The target is the ferric uptake regulation protein from Lawsonia intracellularis.

Target sequence: MSKKLPGIESILRSFSEHLLNKGLRNTHQRQQIIRTFLSTTGHLTTEEIYHIIKKEDPSLGQATVYRTMKLLCEANLAREVRFSDGIARYEHFNEHHDHLICDTCGINFEFIDPTIEKLQQKYAKQYGFILKSHQLYLYGICPTCQNVSL

Starting minibinder sequence: GNAARIAAFRRLRARLSPELRRRLRAAGERLVELFARNGGHPSPEFLETADEGYEEIARRAGEELAAVVDDAAQLVFDMPSAEARRLIRED

The predicted pose of the binder on its target:
């Protein structure tokens, strides 16, 4: 018996309820798009999501991906972000986390520190910005990989 | 090979009312124009235009038929503009 992935089934249920409230169908392609998005990391564009899925489902179109991601944002299950290049990307709506990543083995610690958040707000205010989002990635060598060099 | 998507587009279009066919045609022509203006890439305006057309048909005729707009958008993306325009203008 396969185990349920934590959080994914709750998100899928919430999305289904959102679609039902709007009179929309939760099609196989919509479910496929969501599962692909939730199983990847980082901030994906609609084009990136499309290219991952089209290998298995050639009938998929980019407009379908765009619409599904828009519906996820409306349901507060994804958030649209735009970097300095102006291109829309999507992140999981789950509580935002900063990342500590080992360059050697790729282990990823996620953390939230209110002090870091306050400093970011402070400097955004200092320069007159309304802060909409941030991403913090710290790269280093984890304790395990430090010990292997011996 | 666009043949399967062209066939699907034609089947779905044939099920639309004359009014919705005219709206599909208008949306498709706009998609061709937006795609060509953006150097062969789907701009945000292109994707929003496709979404607006989809929502209108979904409201009036259901989501199954509204998929025709997604097929049109993808055909505009995947085929030469002249061919896409001819297909969109077909009766």
């Amino acid at each position: 018996m396969s185990k349920k992935l934590p959080g994914i089934e709750s998100i899928l249920r919430s999305f289904s309820e959102h679609l039902l409230n709007k009179g929309l169908r939760n099609t196989h392609q919509r479910q496929q798009i969501i599962r692909t998005f939730l199983s990847t990391t980082g901030h994906l564009t609609t084009e990136e999501i499309y290219h991952i899925i089209k290998k298995e489902d050639p009938s998929l179109g980019q407009a379908t991906v765009y619409r599904t991601m828009k519906l996820l944002c409306e349901a507060n299950l994804a958030r649209e972000v735009r970097f300095s290049d102006g291109i829309a990307r999507y992140e999981h709506f789950n509580e935002h986390h900063d990342h500590l990543i080992c360059d050697t083995c790729g282990i990823n610690f996620e953390f939230i520190d209110p002090t870091i958040e306050k400093l970011q707000q402070k400097y955004a205010k200092q320069y007159g910005f309304i802060l909409k989002s941030h991403q913090l990635y710290l790269y280093g060598i984890c304790p395990t990989c430090q010990n292997v060099s011996l | 090979g666009n043949a399967a998507r062209i066939a699907a587009f034609r089947r779905l279009r044939a099920r639309l009312s004359p009014e919705l066919r005219r709206r599909l045609r208008a949306a498709g022509e706009r998609l061709v124009e937006l795609f060509a203006r953006n150097g062969g890439h789907p701009s945000p305006e292109f994707l929003e235009t496709a979404d607006e057309g989809y929502e209108e048909i979904a409201r009036r005729a259901g989501e199954e038929l509204a998929a025709v707009v997604d097929d049109a958008a993808q055909l505009v993306f995947d085929m030469p503009s002249a061919e896409a325009r001819r297909l969109i203008r077909e009766d």

All structures here are computed models, so every effect on binding is a prediction rather than a measurement.

## Candidate 1: Ala50Asn

Ala50Asn, in the binder's helix 3, underperforms the starting design in silico by a wide margin. The alanine only grazes target Ala63 and Arg67, and with asparagine the complex cannot be modeled reliably. A larger, polar side chain may not fit so close to this target helix.

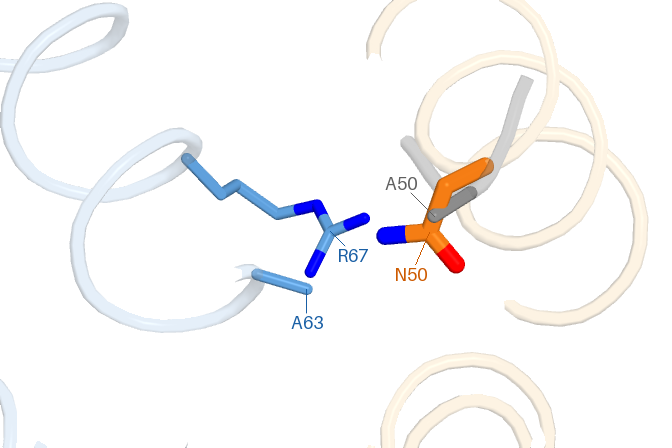
Ala50Asn beside target Ala63 and Arg67, with the old side chain in gray, the new one in orange and target residues in blue. The close-ups each come from a single predicted structure, whose polar contacts are dashed; only those that persist from model to model count as bonds in the text.

## Candidate 2: Arg5His

Arg5His, in helix 1, is predicted to bind far more weakly than the starting design. The arginine hydrogen-bonds to the backbone of a target loop at Pro58, Ser59 and Leu60. Histidine yields no dependable binding mode, probably because it lacks the reach and the spread of hydrogen-bond donors.

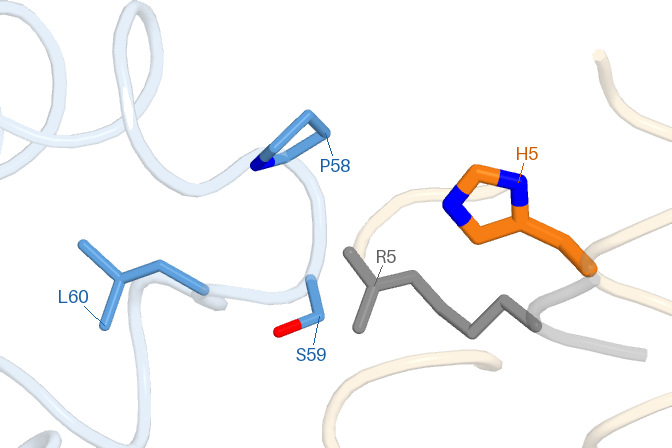
Arg5His laid onto the earlier design's pose, with target Pro58, Ser59 and Leu60.

## Candidate 3: Leu47Phe

With Leu47Phe in helix 3, the candidate outperforms the starting design in silico and becomes the running best. Leucine rests against target Tyr66, while phenylalanine also covers Gln62 and Ala63. The broader nonpolar surface seems to outweigh the loss of packing between binder Asp51 and Tyr66.

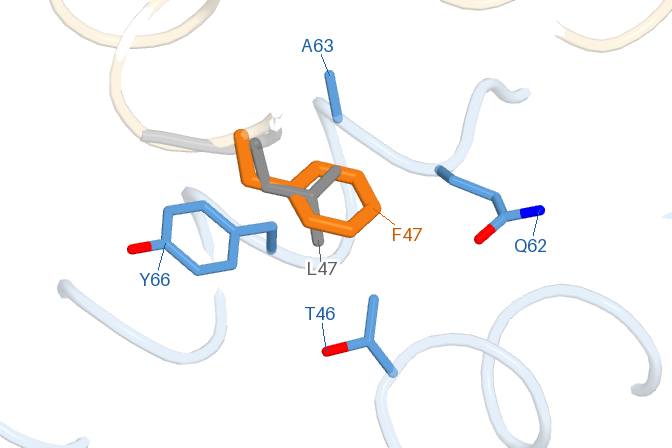
Leu47Phe with target Thr46, Gln62, Ala63 and Tyr66.

## Candidate 4: Phe47Gln

Phe47Gln is predicted to bind much more weakly than the running best. The ring's contacts with target Gln62, Ala63 and Tyr66 give way to an uncertain placement of the binder. Since leucine and phenylalanine both settle here, the patch appears to favor a hydrophobic partner over a polar amide.

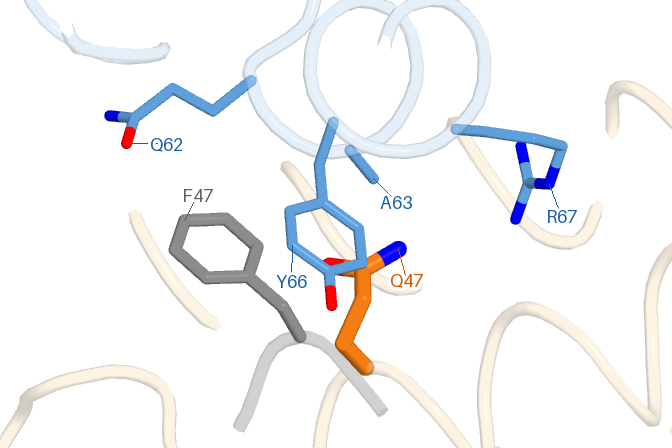
Phe47Gln with target Gln62, Ala63, Tyr66 and Arg67.

## Candidate 5: Glu63Ile

In helix 4, Glu63Ile greatly underperforms the running best in silico. The glutamate lies against target Leu24, hydrogen-bonds to the Arg25 backbone and forms a salt bridge with Arg30. Isoleucine can supply neither polar interaction, which may be why the binder finds no clear position.

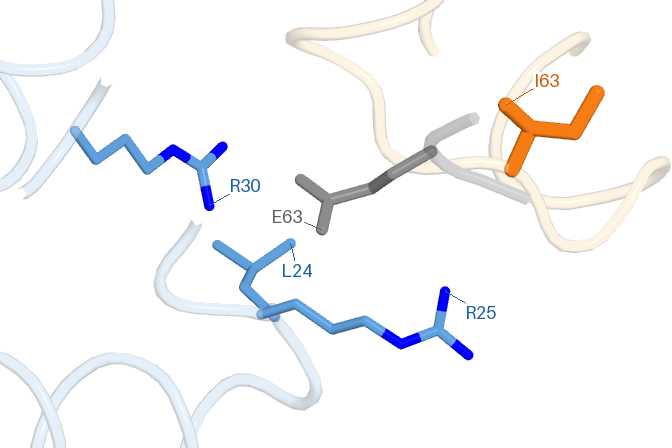
Glu63Ile with target Leu24, Arg25 and Arg30.

## Candidate 6: Phe77Gly

Predicted binding is far weaker than the running best's with Phe77Gly, also in helix 4. The phenylalanine leans on target Gln62, and without it the modeled complex is unreliable. Glycine leaves no side chain to cover that surface and may also loosen the helix.

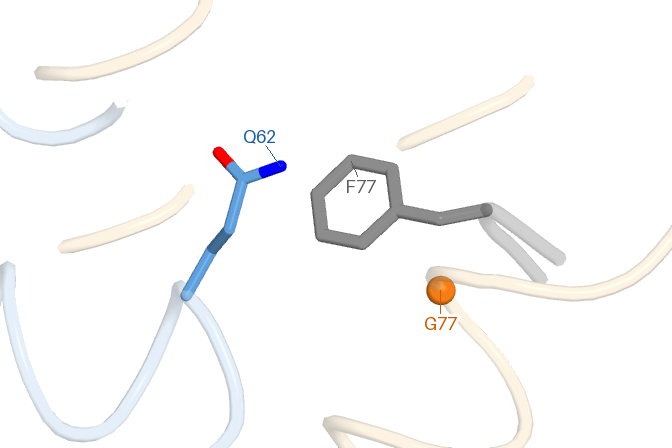
Phe77Gly laid onto the earlier design's pose, with target Gln62.

## Candidate 7: Arg5Glu

Arg5Glu underperforms the running best heavily in silico. The hydrogen bonds to target Pro58, Ser59 and Leu60 disappear, glutamate makes no lasting contact, and binder Gln74 stops packing against target Gly61. A carboxylate cannot donate to backbone carbonyls, so this result, like the histidine one, suggests that the loop needs a long donor.

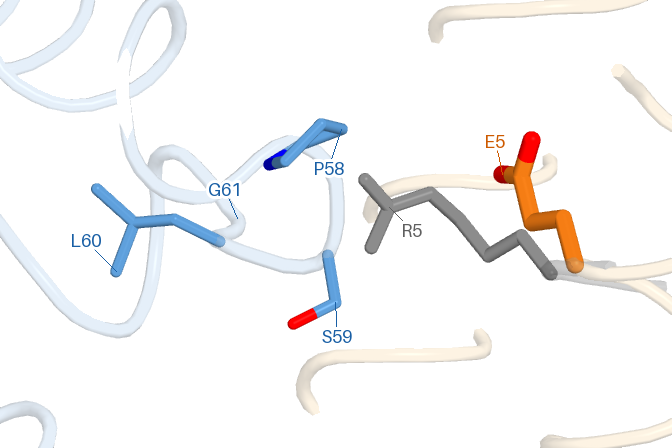
Arg5Glu with target Pro58, Ser59, Leu60 and Gly61.

## Candidate 8: Gln74Leu

Gln74Leu, in helix 4, is predicted to bind much more weakly than the running best. The glutamine nestles against target Tyr50 and Gly61, hydrogen-bonding to Tyr50 and the Gln62 backbone. Leucine has similar bulk but gives no trustworthy complex, pointing to the amide as the important feature.

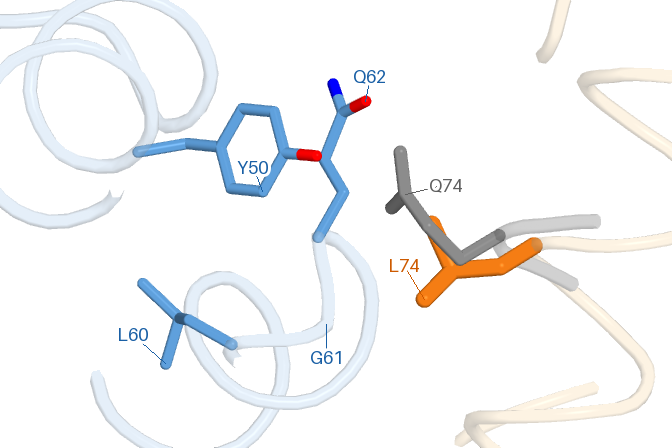
Gln74Leu with target Tyr50, Leu60, Gly61 and Gln62.

## Candidate 9: Tyr54Trp

The helix 3 mutation Tyr54Trp substantially underperforms the running best in silico. Tyrosine lies against target Arg67, a common pairing of an aromatic ring with a cation. Tryptophan could do the same in principle, yet the binder's placement becomes uncertain. The larger ring may not fit, though the contacts do not establish this.

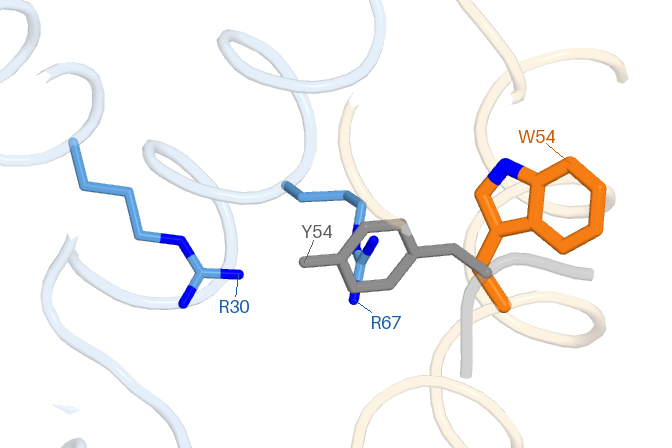
Tyr54Trp with target Arg30 and Arg67.

## Candidate 10: Asp70Glu

Asp70Glu, in helix 4, is predicted to bind more weakly than the running best. Aspartate touches target Ala63, hydrogen-bonds to Thr64 and forms a salt bridge with Arg67, whereas glutamate merely rests against Thr64. Binder Glu55 gains a salt bridge to Arg67, but binder Arg5 loses its bonds to target Pro58 and Leu60. The extra methylene probably puts the carboxylate out of position.

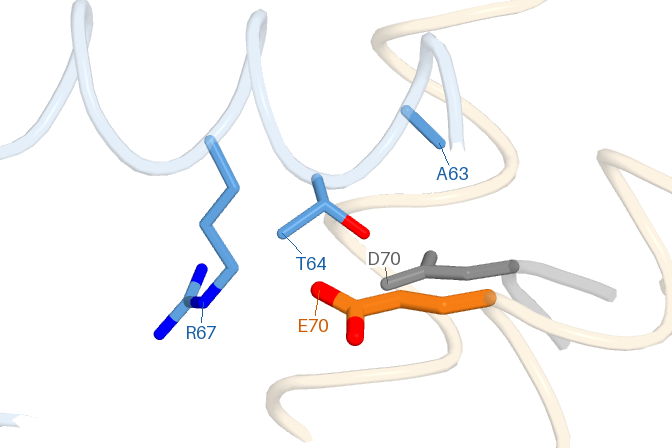
Asp70Glu with target Ala63, Thr64 and Arg67.

## Candidate 11: Pro44Arg

Pro44Arg, in helix 3, is predicted to bind more tightly than the running best and takes its place, keeping Phe47. Proline has no consistent target contact, while arginine forms a salt bridge with Glu80 on a target strand, despite the like charge of target Arg82 nearby. Binder Glu48 also gains packing and a hydrogen bond with target Tyr66, plus a salt bridge with Lys70. Either set of new contacts could contribute to the gain.

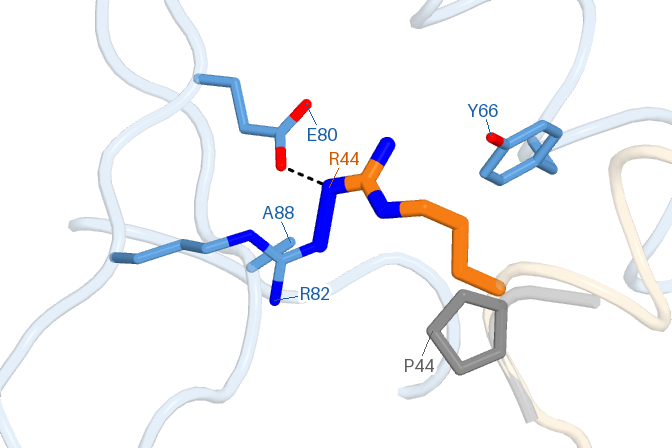
Pro44Arg with target Tyr66, Glu80, Arg82 and Ala88.

## Candidate 12: Asp70Phe

In silico, Asp70Phe underperforms the running best by a large margin. The ring lies across target Ala63, Thr64 and Arg67 but gives up the aspartate's hydrogen bond and salt bridge. Binder Asp51 and Glu55 now pack against Arg67, with Glu55 also pairing with its charge, apparently too little to compensate. Together with the glutamate result, this suggests that both charge and short length matter here.

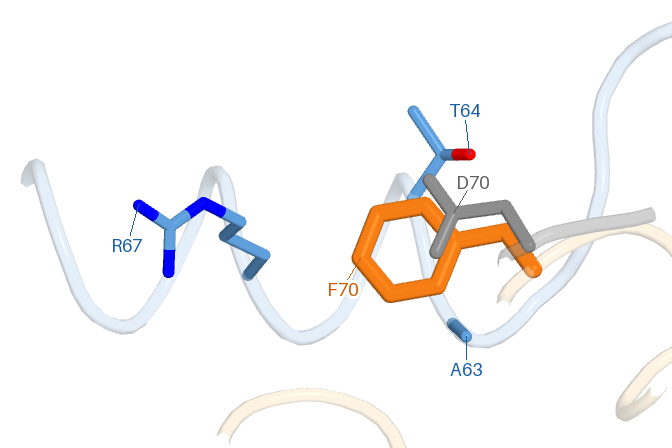
Asp70Phe with target Ala63, Thr64 and Arg67.

## Candidate 13: Glu63Ala

Glu63Ala is predicted to bind far more weakly than the running best. Alanine keeps none of the glutamate's contacts with target Leu24, Arg25 and Arg30. It is small and favors helices, so missing interactions are a likelier cause than crowding.

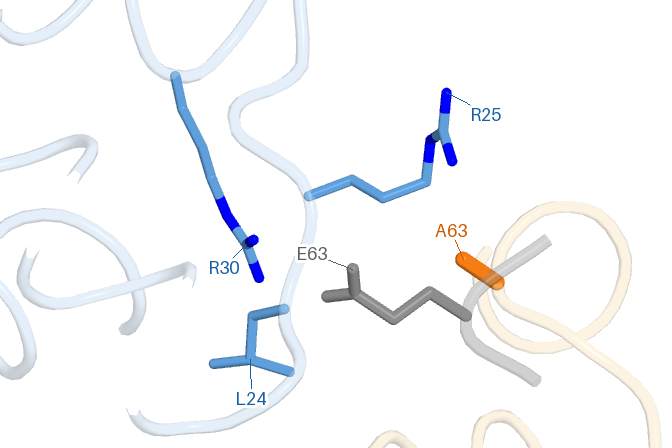
Glu63Ala with target Leu24, Arg25 and Arg30.

## Candidate 14: Glu63Val

Against the running best, Glu63Val underperforms sharply in silico. With valine replacing the glutamate beside target Leu24, Arg25 and Arg30, no convincing binding mode emerges. Isoleucine, alanine and valine differ in size but all lack the carboxylate, which is probably what this site requires.

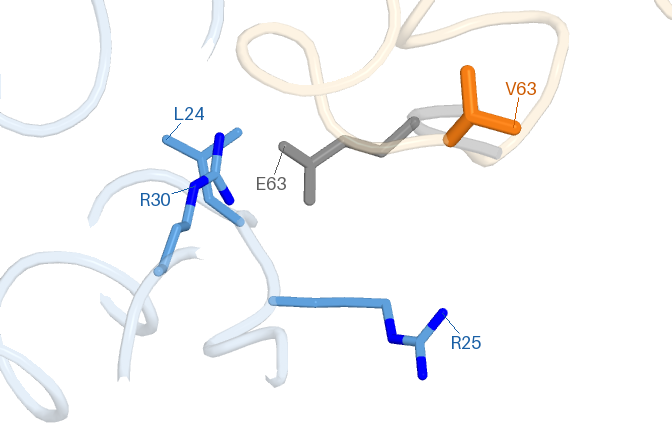
Glu63Val laid onto the earlier design's pose, with target Leu24, Arg25 and Arg30.

## Candidate 15: Phe77Ile

Phe77Ile outperforms the running best in silico and is carried forward with Arg44 and Phe47. Both side chains sit against target Gln62, so the contacts do not explain the gain. Given the glycine result, the position seems to need nonpolar bulk, though not an aromatic ring.

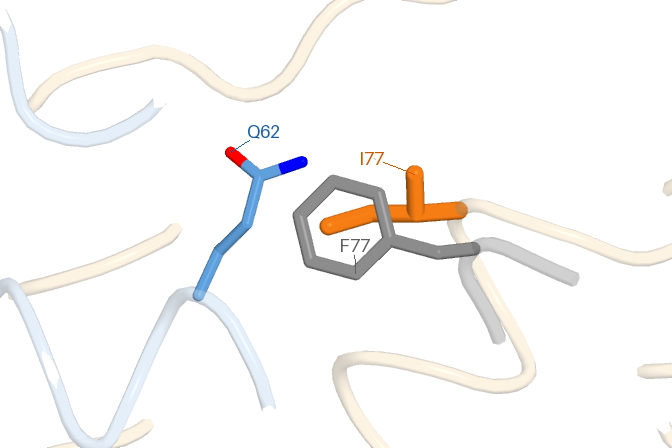
Phe77Ile with target Gln62.

## Candidate 16: Asp71His

Asp71His, in helix 4, is predicted to bind about as tightly as the running best and is not kept. Aspartate makes no persistent target contact, and histidine only brushes target Ser59. The position probably contributes little to the interface.

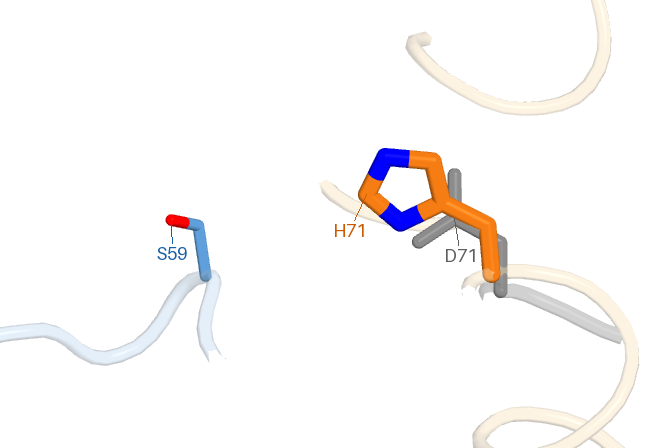
Asp71His with target Ser59.

## Candidate 17: Ala73Leu

For Ala73Leu, in helix 4, predicted binding is much weaker than for the running best. Leucine presses against target Ala63, which alanine only skims. Meanwhile, binder Arg5 loses its hydrogen bond to target Pro58, binder Glu63 its packing on Leu24, and binder Gln74 its packing on Tyr50. The added bulk may wedge the two proteins apart.

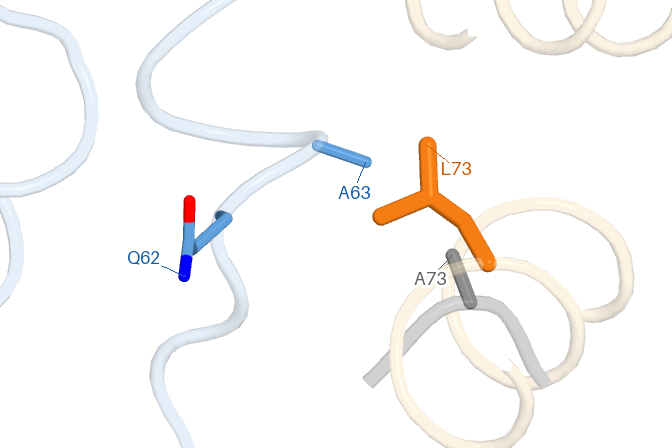
Ala73Leu with target Gln62 and Ala63.

## The resulting design

The overall best is candidate 15, which carries Pro44Arg/Leu47Phe/Phe77Ile. It is predicted to bind far more tightly than the starting design, and its interface is modeled with confidence.

Final sequence: GNAARIAAFRRLRARLSPELRRRLRAAGERLVELFARNGGHPSREFFETADEGYEEIARRAGEELAAVVDDAAQLVIDMPSAEARRLIRED

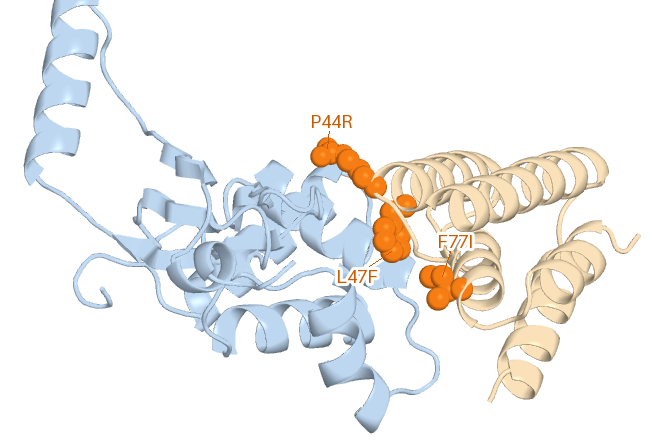
The whole final complex, with the target in pale blue, the binder in pale orange and the side chains that differ from the start as orange spheres.

## What this target wants

The predictions favor precisely placed polar groups on the binder. Arg5 bonds to the target's Pro58–Leu60 backbone, Glu63 to Arg25 and Arg30, Asp70 to Thr64 and Arg67, and Gln74 to Tyr50 and Gln62. Every replacement tried at these positions underperforms in silico, even the conservative Asp70Glu.

Along the target helix running from Gln62 to Lys70, the models favor an aromatic ring at binder position 47, isoleucine at 77 and tyrosine at 54. Binder Glu48 and Asp51 complement the helix's positive charges, although neither is tested by mutation. Arginine at binder position 44 extends the interface to target Glu80.

The predictions argue against enlarging binder Ala50 or Ala73, which lie close to target Ala63. They also disfavor tryptophan at binder position 54, glutamine at 47, glycine at 77, and nonpolar replacements at 63, 70 or 74.